Student: The target is a heme-binding protein from an unclassified Mycobacterium, and the binder is a small designed protein.
Target sequence: MMAGAVVLGGGAAAAQPPAPPPPAPPNCSPADWAGVRAGVAAAVSAYLYTHPPVNDFFATLKGQSREEMRPQVQQYMDANPQVRSELEAIRKPATDFLDRCR
Starting binder sequence: QLFHFSPEEMAAYNEFDDWLADVLIERGVSIDDVTDKDIEELAEEFKEYYQKKFGSDKSLNYYKEIAKAVFFMHYVNYGPGVDIYKKR

This is the structural model for those sequences.
């Protein structure tokens, strides 16, 4: 915040400058990031345990290259929009953290 | 599934995951552009980092398996087209 012109009676100073930007929000520490990632991983694990066809699908991908996996996952999620939606909701805390802190 | 990792392997997995996020963001590299060869090279880089930091004596293959697991679980946790490491 720039000088208050009132206190500087001798100056023809311009209006007070804008305040400096606020510090980064709290909850962006390494511990916070570790906690967010652990929560997402646990929620995905719980989801897969309660949705065996989804778990079985991901199991078929093990060992494949990334190029081979990508179209299969896209096709699966296109065919299973509820699964896509639920996994997106589970993942949101991680993407929100990165939007806020990185 | 990675649920059968020993506590030691899980610690290395978690450290790789943290390390990888910083590396990809700093280098401006999309996780979607990472090839299998790149994963092996990252495993070698991580091995040097991890051994220096923690004094581990594990083989390169140990770290390659850790790296493959981390990238696979990224697909499980986040899916394709979601790059949680992308710079803002």
């Amino acid at each position: 915040m720039m000088a208050g012109a009132v206190v500087l009676g001798g100056g023809a100073a311009a209006a007070q400058p804008p305040a400096p930007p606020p510090p980064a929000p709290p909850n962006c520490s390494p511990a916070d990031w570790a906690g967010v990632r652990a929560g997402v991983a646990a929620a995905v694990s719980a989801y897969l345990y309660t949705h065996p066809p989804v778990n079985d699908f991901f199991a078929t991908l093990k060992g494949q290259s990334r190029e081979e996996m990508r179209p299969q996952v896209q096709q699966y999620m296109d065919a299973n929009p509820q699964v896509r939606s639920e996994l997106e909701a589970i993942r949101k805390p991680a993407t929100d953290f990165l939007d806020r802190c990185r | 599934q990675l649920f059968h990792f020993s506590p030691e392997e899980m610690a290395a997995y978690n450290e790789f995951d943290d390390w990888l996020a910083d590396v990809l963001i700093e280098r401006g590299v999309s996780i979607d552009d990472v090839t299998d060869k790149d994963i092996e090279e990252l495993a070698e880089e991580f091995k040097e980092y991890y051994q220096k930091k923690f004094g581990s004596d594990k083989s390169l293959n140990y770290y390659k398996e850790i790296a493959k697991a981390v990238f696979f679980m990224h697909y499980v946790n986040y899916g394709p087209g979601v790059d949680i490491y992308k710079k803002r």
Every structure here, and every verdict on whether a change helps, hurts or leaves binding alone, is computed, not measured.

Student: I'm deciding whether to order the Ile31Arg variant, an edit in a binder loop. Does it bind better or worse than the current lead, which is the starting design?

Tutor: Neither; binding is predicted to stay about the same, so the lead stands. Ile31 holds the target's Arg66 through a backbone hydrogen bond, and Arg31 keeps it. The side chain probably matters little here because the backbone makes the contact.

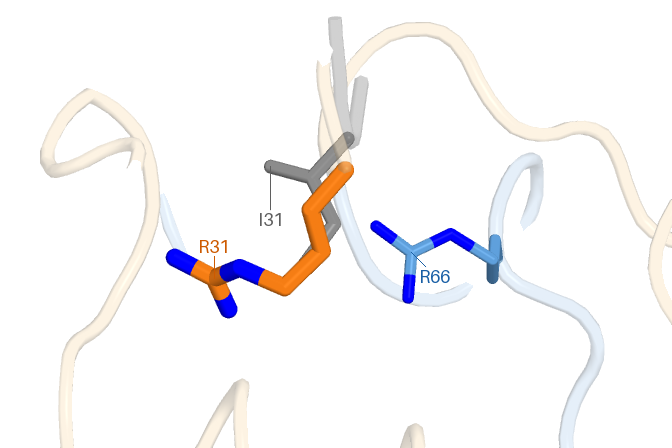
Ile31Arg beside target Arg66, with the old side chain in gray, the new one in orange and the target in blue. Throughout, dashed lines are the polar contacts of just the one model drawn; the text counts only contacts that most of the models share.

Student: Next is Phe3Met, in the loop at the binder's start. Should it be considered a downgrade from the current lead?

Tutor: No, it's essentially a lateral move by prediction, and it isn't carried forward. Phe3 has no steady contact with the target, while Met3 rests against the target's Lys62. One added contact at the edge evidently needn't improve the whole, though the model doesn't show why.

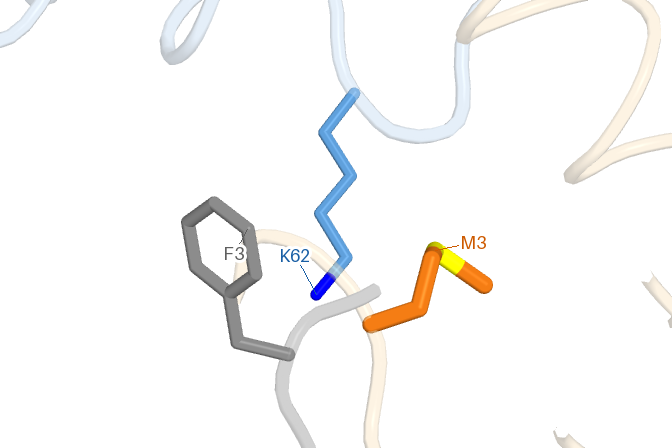
Phe3Met near target Lys62, with the old binder laid onto the new pose.

Student: I only have budget for variants that improve binding. Does Leu2Phe with Met10Glu qualify? One is in the opening loop, the other in helix 1.

Tutor: It qualifies; predicted binding goes up, and both edits join the lead. Leu2 has no steady contact, but Phe2 packs against the target's Leu48, Asn55, Phe58 and Ala59, and its backbone hydrogen-bonds to Lys62. Position 10 touches nothing before or after. The contacts therefore point to the large aromatic ring at position 2, although the pair was tested only together.

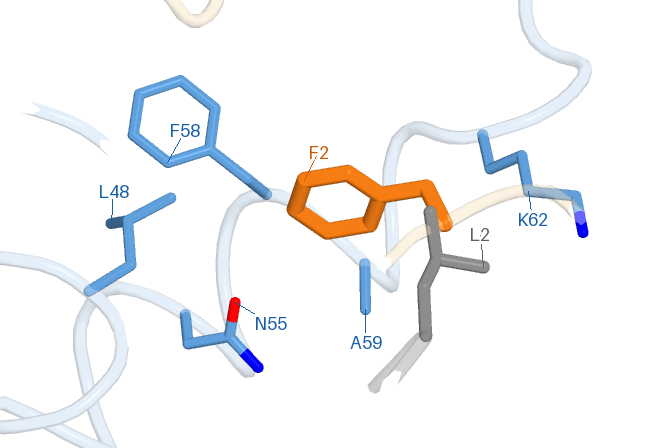
Leu2Phe among target residues Leu48, Asn55, Phe58, Ala59 and Lys62.

Student: What about Phe2Pro plus Phe3Asn, side by side in that loop? Better or worse than the current lead?

Tutor: Worse; binding is predicted to drop, and the lead stays. Phe2 loses all the contacts just described, and Phe3 loses its packing on Lys62. Neighboring Gln1 also lets go of the target's Ser45, Tyr49 and Asn55. Proline and asparagine likely can't replace the greasy surface of two aromatic rings, but the pair doesn't show which loss costs more.

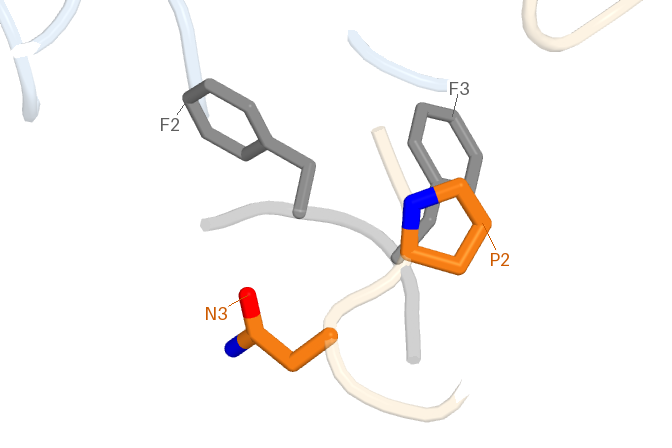
Phe2Pro and Phe3Asn, with the old binder laid onto the new pose and no target residue close enough to draw.

Student: Asp18Phe in helix 1 comes with Gly79Asp, in the loop after helix 3. Is that variant a downgrade?

Tutor: Yes, a severe one by prediction, so neither edit is kept. Asp18 had no steady contact, yet Phe18 packs on the target's Pro30 and Trp33. Gly79 only grazed Arg91, while Asp79 forms a salt bridge with Arg84 but sits near Glu88, which is also negative. That repulsion may cost something, but the contacts don't explain so large a fall.

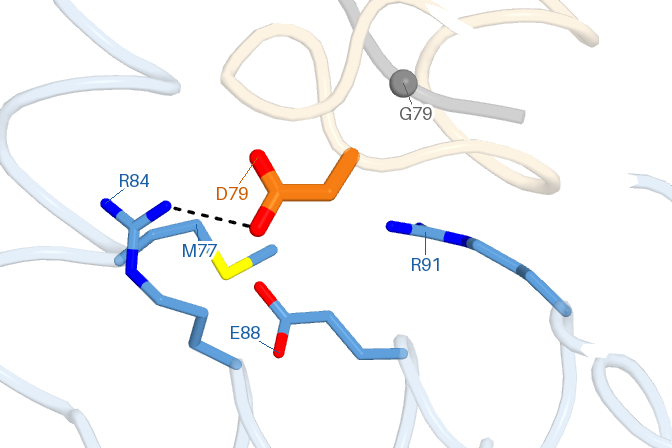
Gly79Asp near target residues Met77, Arg84, Glu88 and Arg91.

Student: Does Tyr78Ile with Arg88Glu qualify as an improvement? Tyr78 is in helix 3 and Arg88 is the binder's last residue.

Tutor: It doesn't; predicted binding goes down sharply, and the lead is unchanged. Beforehand, Tyr78 packs on the target's Val40 and Arg88 on Arg102. Afterward, the model can't place the binder reliably, so there are no new contacts to interpret. Losing the aromatic ring may contribute, but the two edits can't be separated.

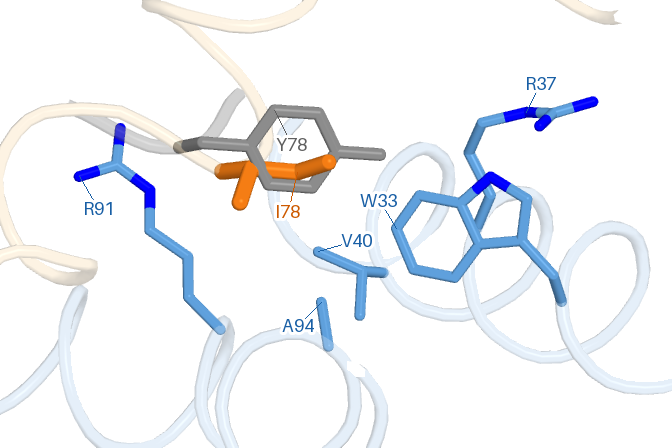
Tyr78Ile with target residues Trp33, Arg37, Val40, Arg91 and Ala94.

Student: Asp36Gly, in helix 2, is paired with Arg88Lys at the tail. Better or worse than the current lead?

Tutor: Neither; the prediction is about level, and the lead stays. Asp36 packs on the target's Ser65 and its side chain hydrogen-bonds to the backbone of Arg66, but it also sits near Glu67, another negative charge. Gly36 merely brushes Glu67, and Lys88 loses the packing on Arg102. Relief from the like charges may offset some of the loss, as may a new backbone hydrogen bond from Phe71 to Arg66.

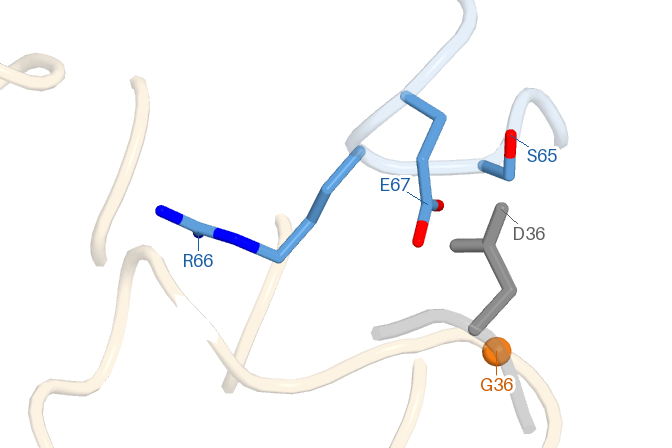
Asp36Gly beside target residues Ser65, Arg66 and Glu67.

Student: Tyr75Glu swaps an aromatic for an acid in helix 3. Downgrade?

Tutor: No, an upgrade by prediction, and Glu75 enters the lead. Tyr75 packs on the target's Arg66, Met69 and Val73; Glu75 keeps the last two, and nearby Phe72 now also reaches Phe58. A negative charge probably suits this area, where the target's Arg66 and Arg70 lie close, even though no salt bridge is modelled.

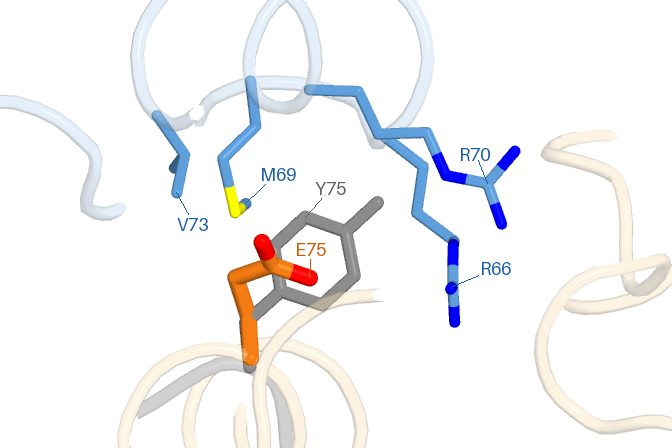
Tyr75Glu near target residues Arg66, Met69, Arg70 and Val73.

Student: Val76Ala in helix 3 and Ile84Val in the tail loop both trim a greasy side chain. Does the pair qualify?

Tutor: It doesn't; binding is predicted to go down, so both are dropped. Ala76 retains Val76's packing on the target's Phe58 and its backbone hydrogen bond to Arg91. Ile84 packs on Trp33 and Leu98, but Val84 reaches only Trp33. Smaller side chains likely fill the contact less well, though which one matters more is open.

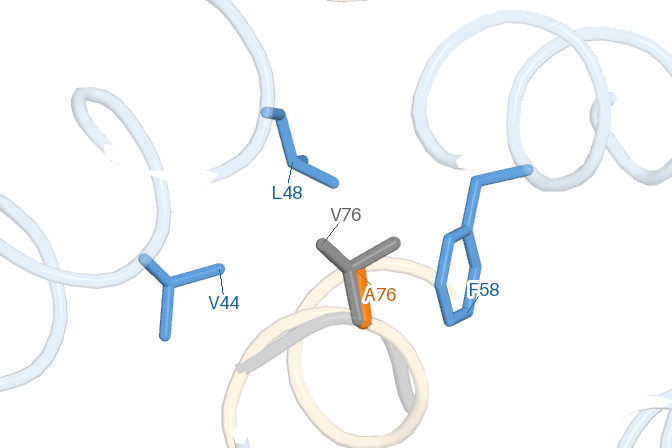
Val76Ala with target residues Val44, Leu48 and Phe58.

Student: Ile84Val again, now with Asp32Glu in the loop before helix 2. Better or worse?

Tutor: Neither; predicted binding is about the same, and the lead holds. Asp32 bonds to the target's Arg70 through both its backbone and a salt bridge, and Glu32 keeps both, as expected when the charge is preserved. Val84 again loses Leu98 but gains a backbone hydrogen bond to Arg102. Since Ile84Val is tolerated here, Val76Ala looks the likelier culprit in the previous variant, though that isn't proof.

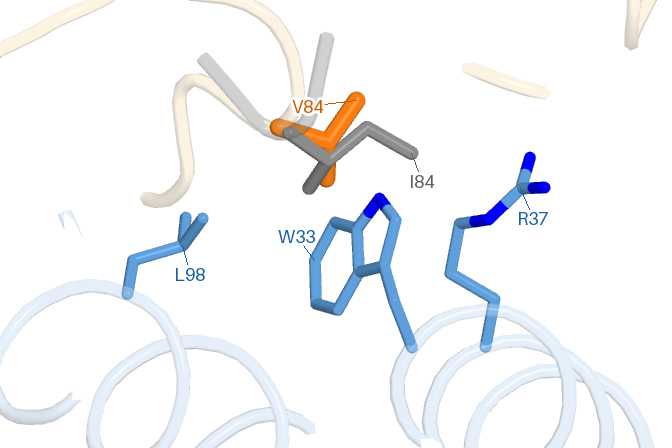
Ile84Val near target residues Trp33, Arg37 and Leu98.

Student: Should Asp18Ala, in helix 1, with Phe72Gln, in helix 3, be considered a downgrade?

Tutor: Yes, and a large one by prediction; the lead stays. Asp18 hardly met the target's Arg37, and Ala18 meets nothing. Phe72 packs on Phe58, Leu61, Lys62 and Met69, whereas Gln72 keeps only Met69. The binder shifts, and Gln1 loses its contacts with Ser45, Tyr49 and Asn55. Polar glutamine is probably a poor match for this mostly greasy patch, so position 72 is the likelier cause.

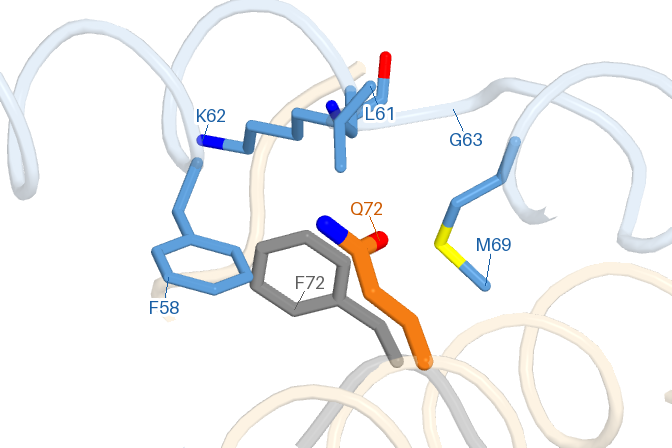
Phe72Gln with target residues Phe58, Leu61, Lys62, Gly63 and Met69.

Student: Does Asp17Ser, in helix 1, with Asn77His, in helix 3, earn a place in the budget?

Tutor: It qualifies; binding is predicted to go up, and both edits join the lead. Ser17 gives up Asp17's salt bridge with the target's Arg37. His77 keeps Asn77's packing on Ala41 and its backbone hydrogen bond to Arg91, and adds packing on Val44. The larger, aromatic histidine plausibly covers more surface, but the pair leaves the credit unsettled.

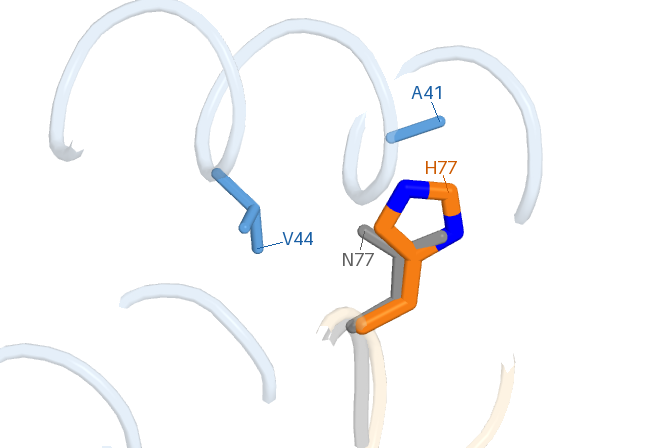
Asn77His beside target residues Ala41 and Val44.

Student: Phe2Leu comes with Glu75Pro, so both positions edited earlier change again. Better or worse than the current lead?

Tutor: Worse, by a wide margin in the prediction, so the lead stays. Leu2 still packs on the target's Phe58 and Ala59 and keeps the backbone bond to Lys62, but loses Leu48 and Asn55. Pro75 gives up Met69 and Val73 for a backbone hydrogen bond to Arg91. Proline tends to disrupt helices, which may explain much of the damage, but the edits aren't separated.

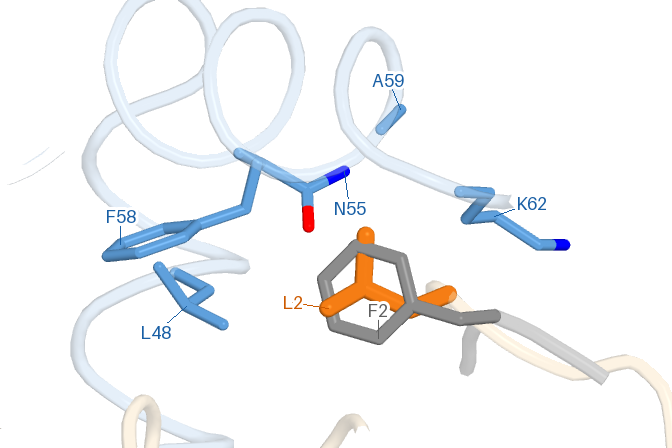
Phe2Leu among target residues Leu48, Asn55, Phe58, Ala59 and Lys62.

Student: Phe2Arg puts a charge at position 2, with no other edit. Is it a downgrade?

Tutor: Yes, a large one by prediction, and it isn't adopted. Arg2 has no steady contact where Phe2 had five target partners. Gln1 also loses Ser45, and Phe72 loses Phe58. A positive charge likely fits badly on a largely greasy patch bordered by Lys62. With only one edit, the drop does belong to this position.

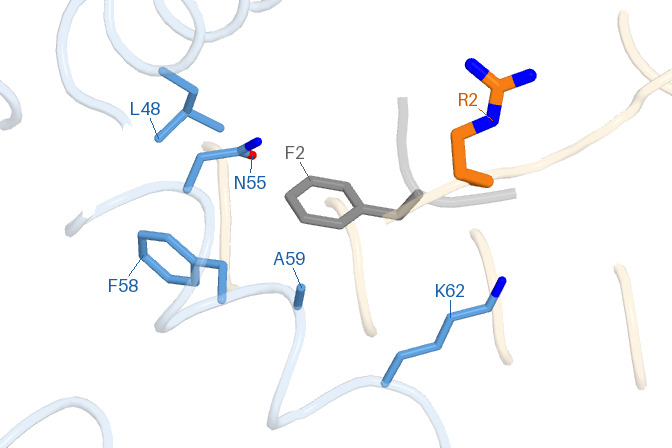
Phe2Arg with target residues Leu48, Asn55, Phe58, Ala59 and Lys62.

Student: Glu75Asn keeps helix 3 polar but removes the charge. Does it qualify?

Tutor: It doesn't; binding is predicted to go down, and Glu75 remains. Glu75 packs on the target's Met69 and Val73, while Asn75 makes only faint contacts. Asp32's salt bridge with Arg70 and Phe72's packing on Phe58 disappear too. Asparagine is shorter and neutral, so it probably offers less to this arginine-lined area.

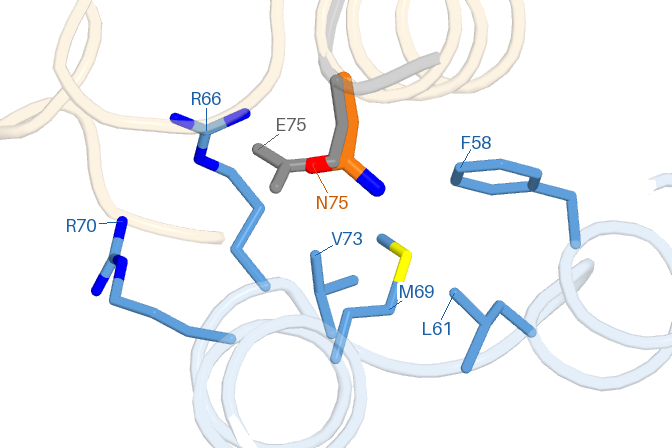
Glu75Asn near target residues Phe58, Leu61, Arg66, Met69, Arg70 and Val73.

Student: His77Tyr and Tyr78Gln are neighbors in helix 3. Better or worse together?

Tutor: Worse, with a large predicted drop; the lead is unchanged. Tyr77 still packs on the target's Ala41 and Val44 and adds Val7, but loses the backbone hydrogen bond to Arg91. Gln78 gives up Tyr78's packing on Val40 and Ala94. The binder shifts, and Val82 loses Thr95. Swapping an aromatic for a polar chain at 78 is a plausible cause, but the bulkier Tyr77 may share it.

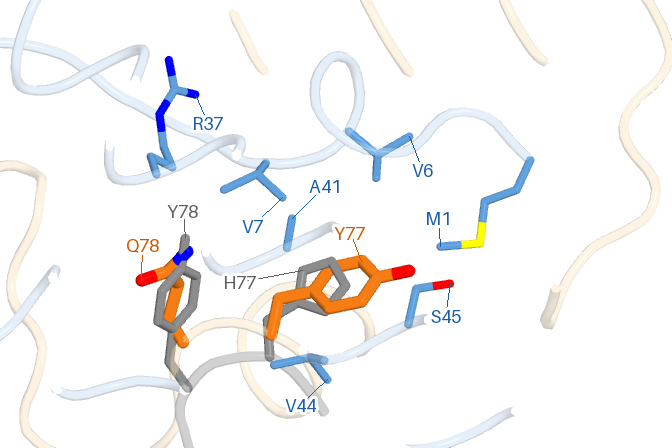
His77Tyr and Tyr78Gln near target residues Met1, Val6, Val7, Arg37, Ala41, Val44 and Ser45.

Student: Tyr78Asp tests position 78 alone, with a charge. Downgrade?

Tutor: Yes, a downgrade by prediction, so Tyr78 stays. Asp78 gains a salt bridge with the target's Arg37 but loses the packing on Val40 and Ala94. The new charge pair apparently doesn't repay the lost aromatic surface.

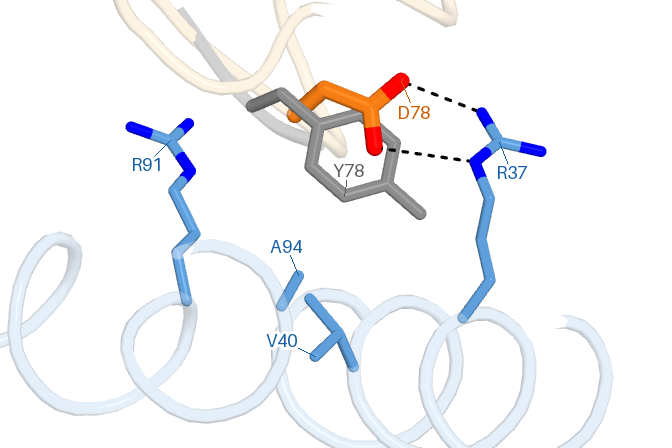
Tyr78Asp with target residues Arg37, Val40, Arg91 and Ala94.

Student: Val76His enlarges a side chain in the middle of helix 3. Does it qualify?

Tutor: It doesn't; predicted binding falls steeply, and Val76 is kept. His76 still packs on the target's Phe58 and adds Leu48, but the backbone hydrogen bond to Arg91 is gone. Phe2 loses Leu48 and Asn55, and Gln1 loses Ser45. New salt bridges from Glu75 to Arg66 and Arg70 don't compensate. The bulkier histidine may be crowding Phe2 out.

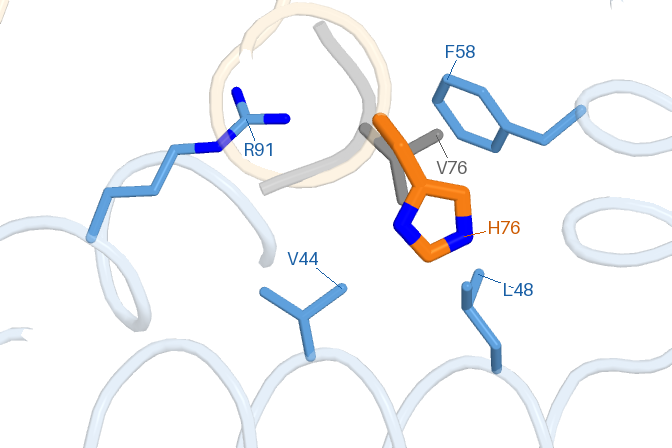
Val76His beside target residues Val44, Leu48, Phe58 and Arg91.

Student: So which design comes out on top?

Tutor: The lead carrying Leu2Phe, Met10Glu, Asp17Ser, Tyr75Glu and Asn77His, which is predicted to bind far better than the starting design.
Final binder sequence: QFFHFSPEEEAAYNEFSDWLADVLIERGVSIDDVTDKDIEELAEEFKEYYQKKFGSDKSLNYYKEIAKAVFFMHEVHYGPGVDIYKKR

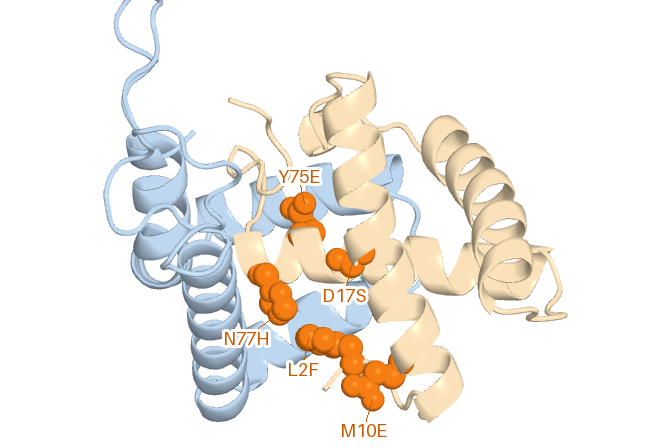
The whole final complex, with the target pale blue, the binder pale orange and the side chains that differ from the start as orange spheres.

Student: What does this target want from a binder?

Tutor: The predictions favor greasy, aromatic side chains at two places. Phe2 and Phe72 cover the patch around the target's Phe58, and Tyr78 packs on Val40 and Ala94. Polar or charged replacements fared worse at all three, though only Phe2Arg and Tyr78Asp were tested alone. Position 76 seems to want something valine-sized: histidine alone did badly, and alanine did poorly in a pair. At 77, histidine looks suitable, but it was only ever tested with a partner edit.

Near Arg66 and Arg70, the predictions favor acids. Glu75 beat both tyrosine and asparagine in single edits, and position 32 tolerated either acid. Proline at 75 is best avoided, with the caveat that it came with Phe2Leu.

Other sites look forgiving: Ile31 works through its backbone, and Asp36Gly and Ile84Val each appeared in a variant that held level. Finally, don't count a new salt bridge as a gain if it costs greasy packing, as Tyr78Asp shows.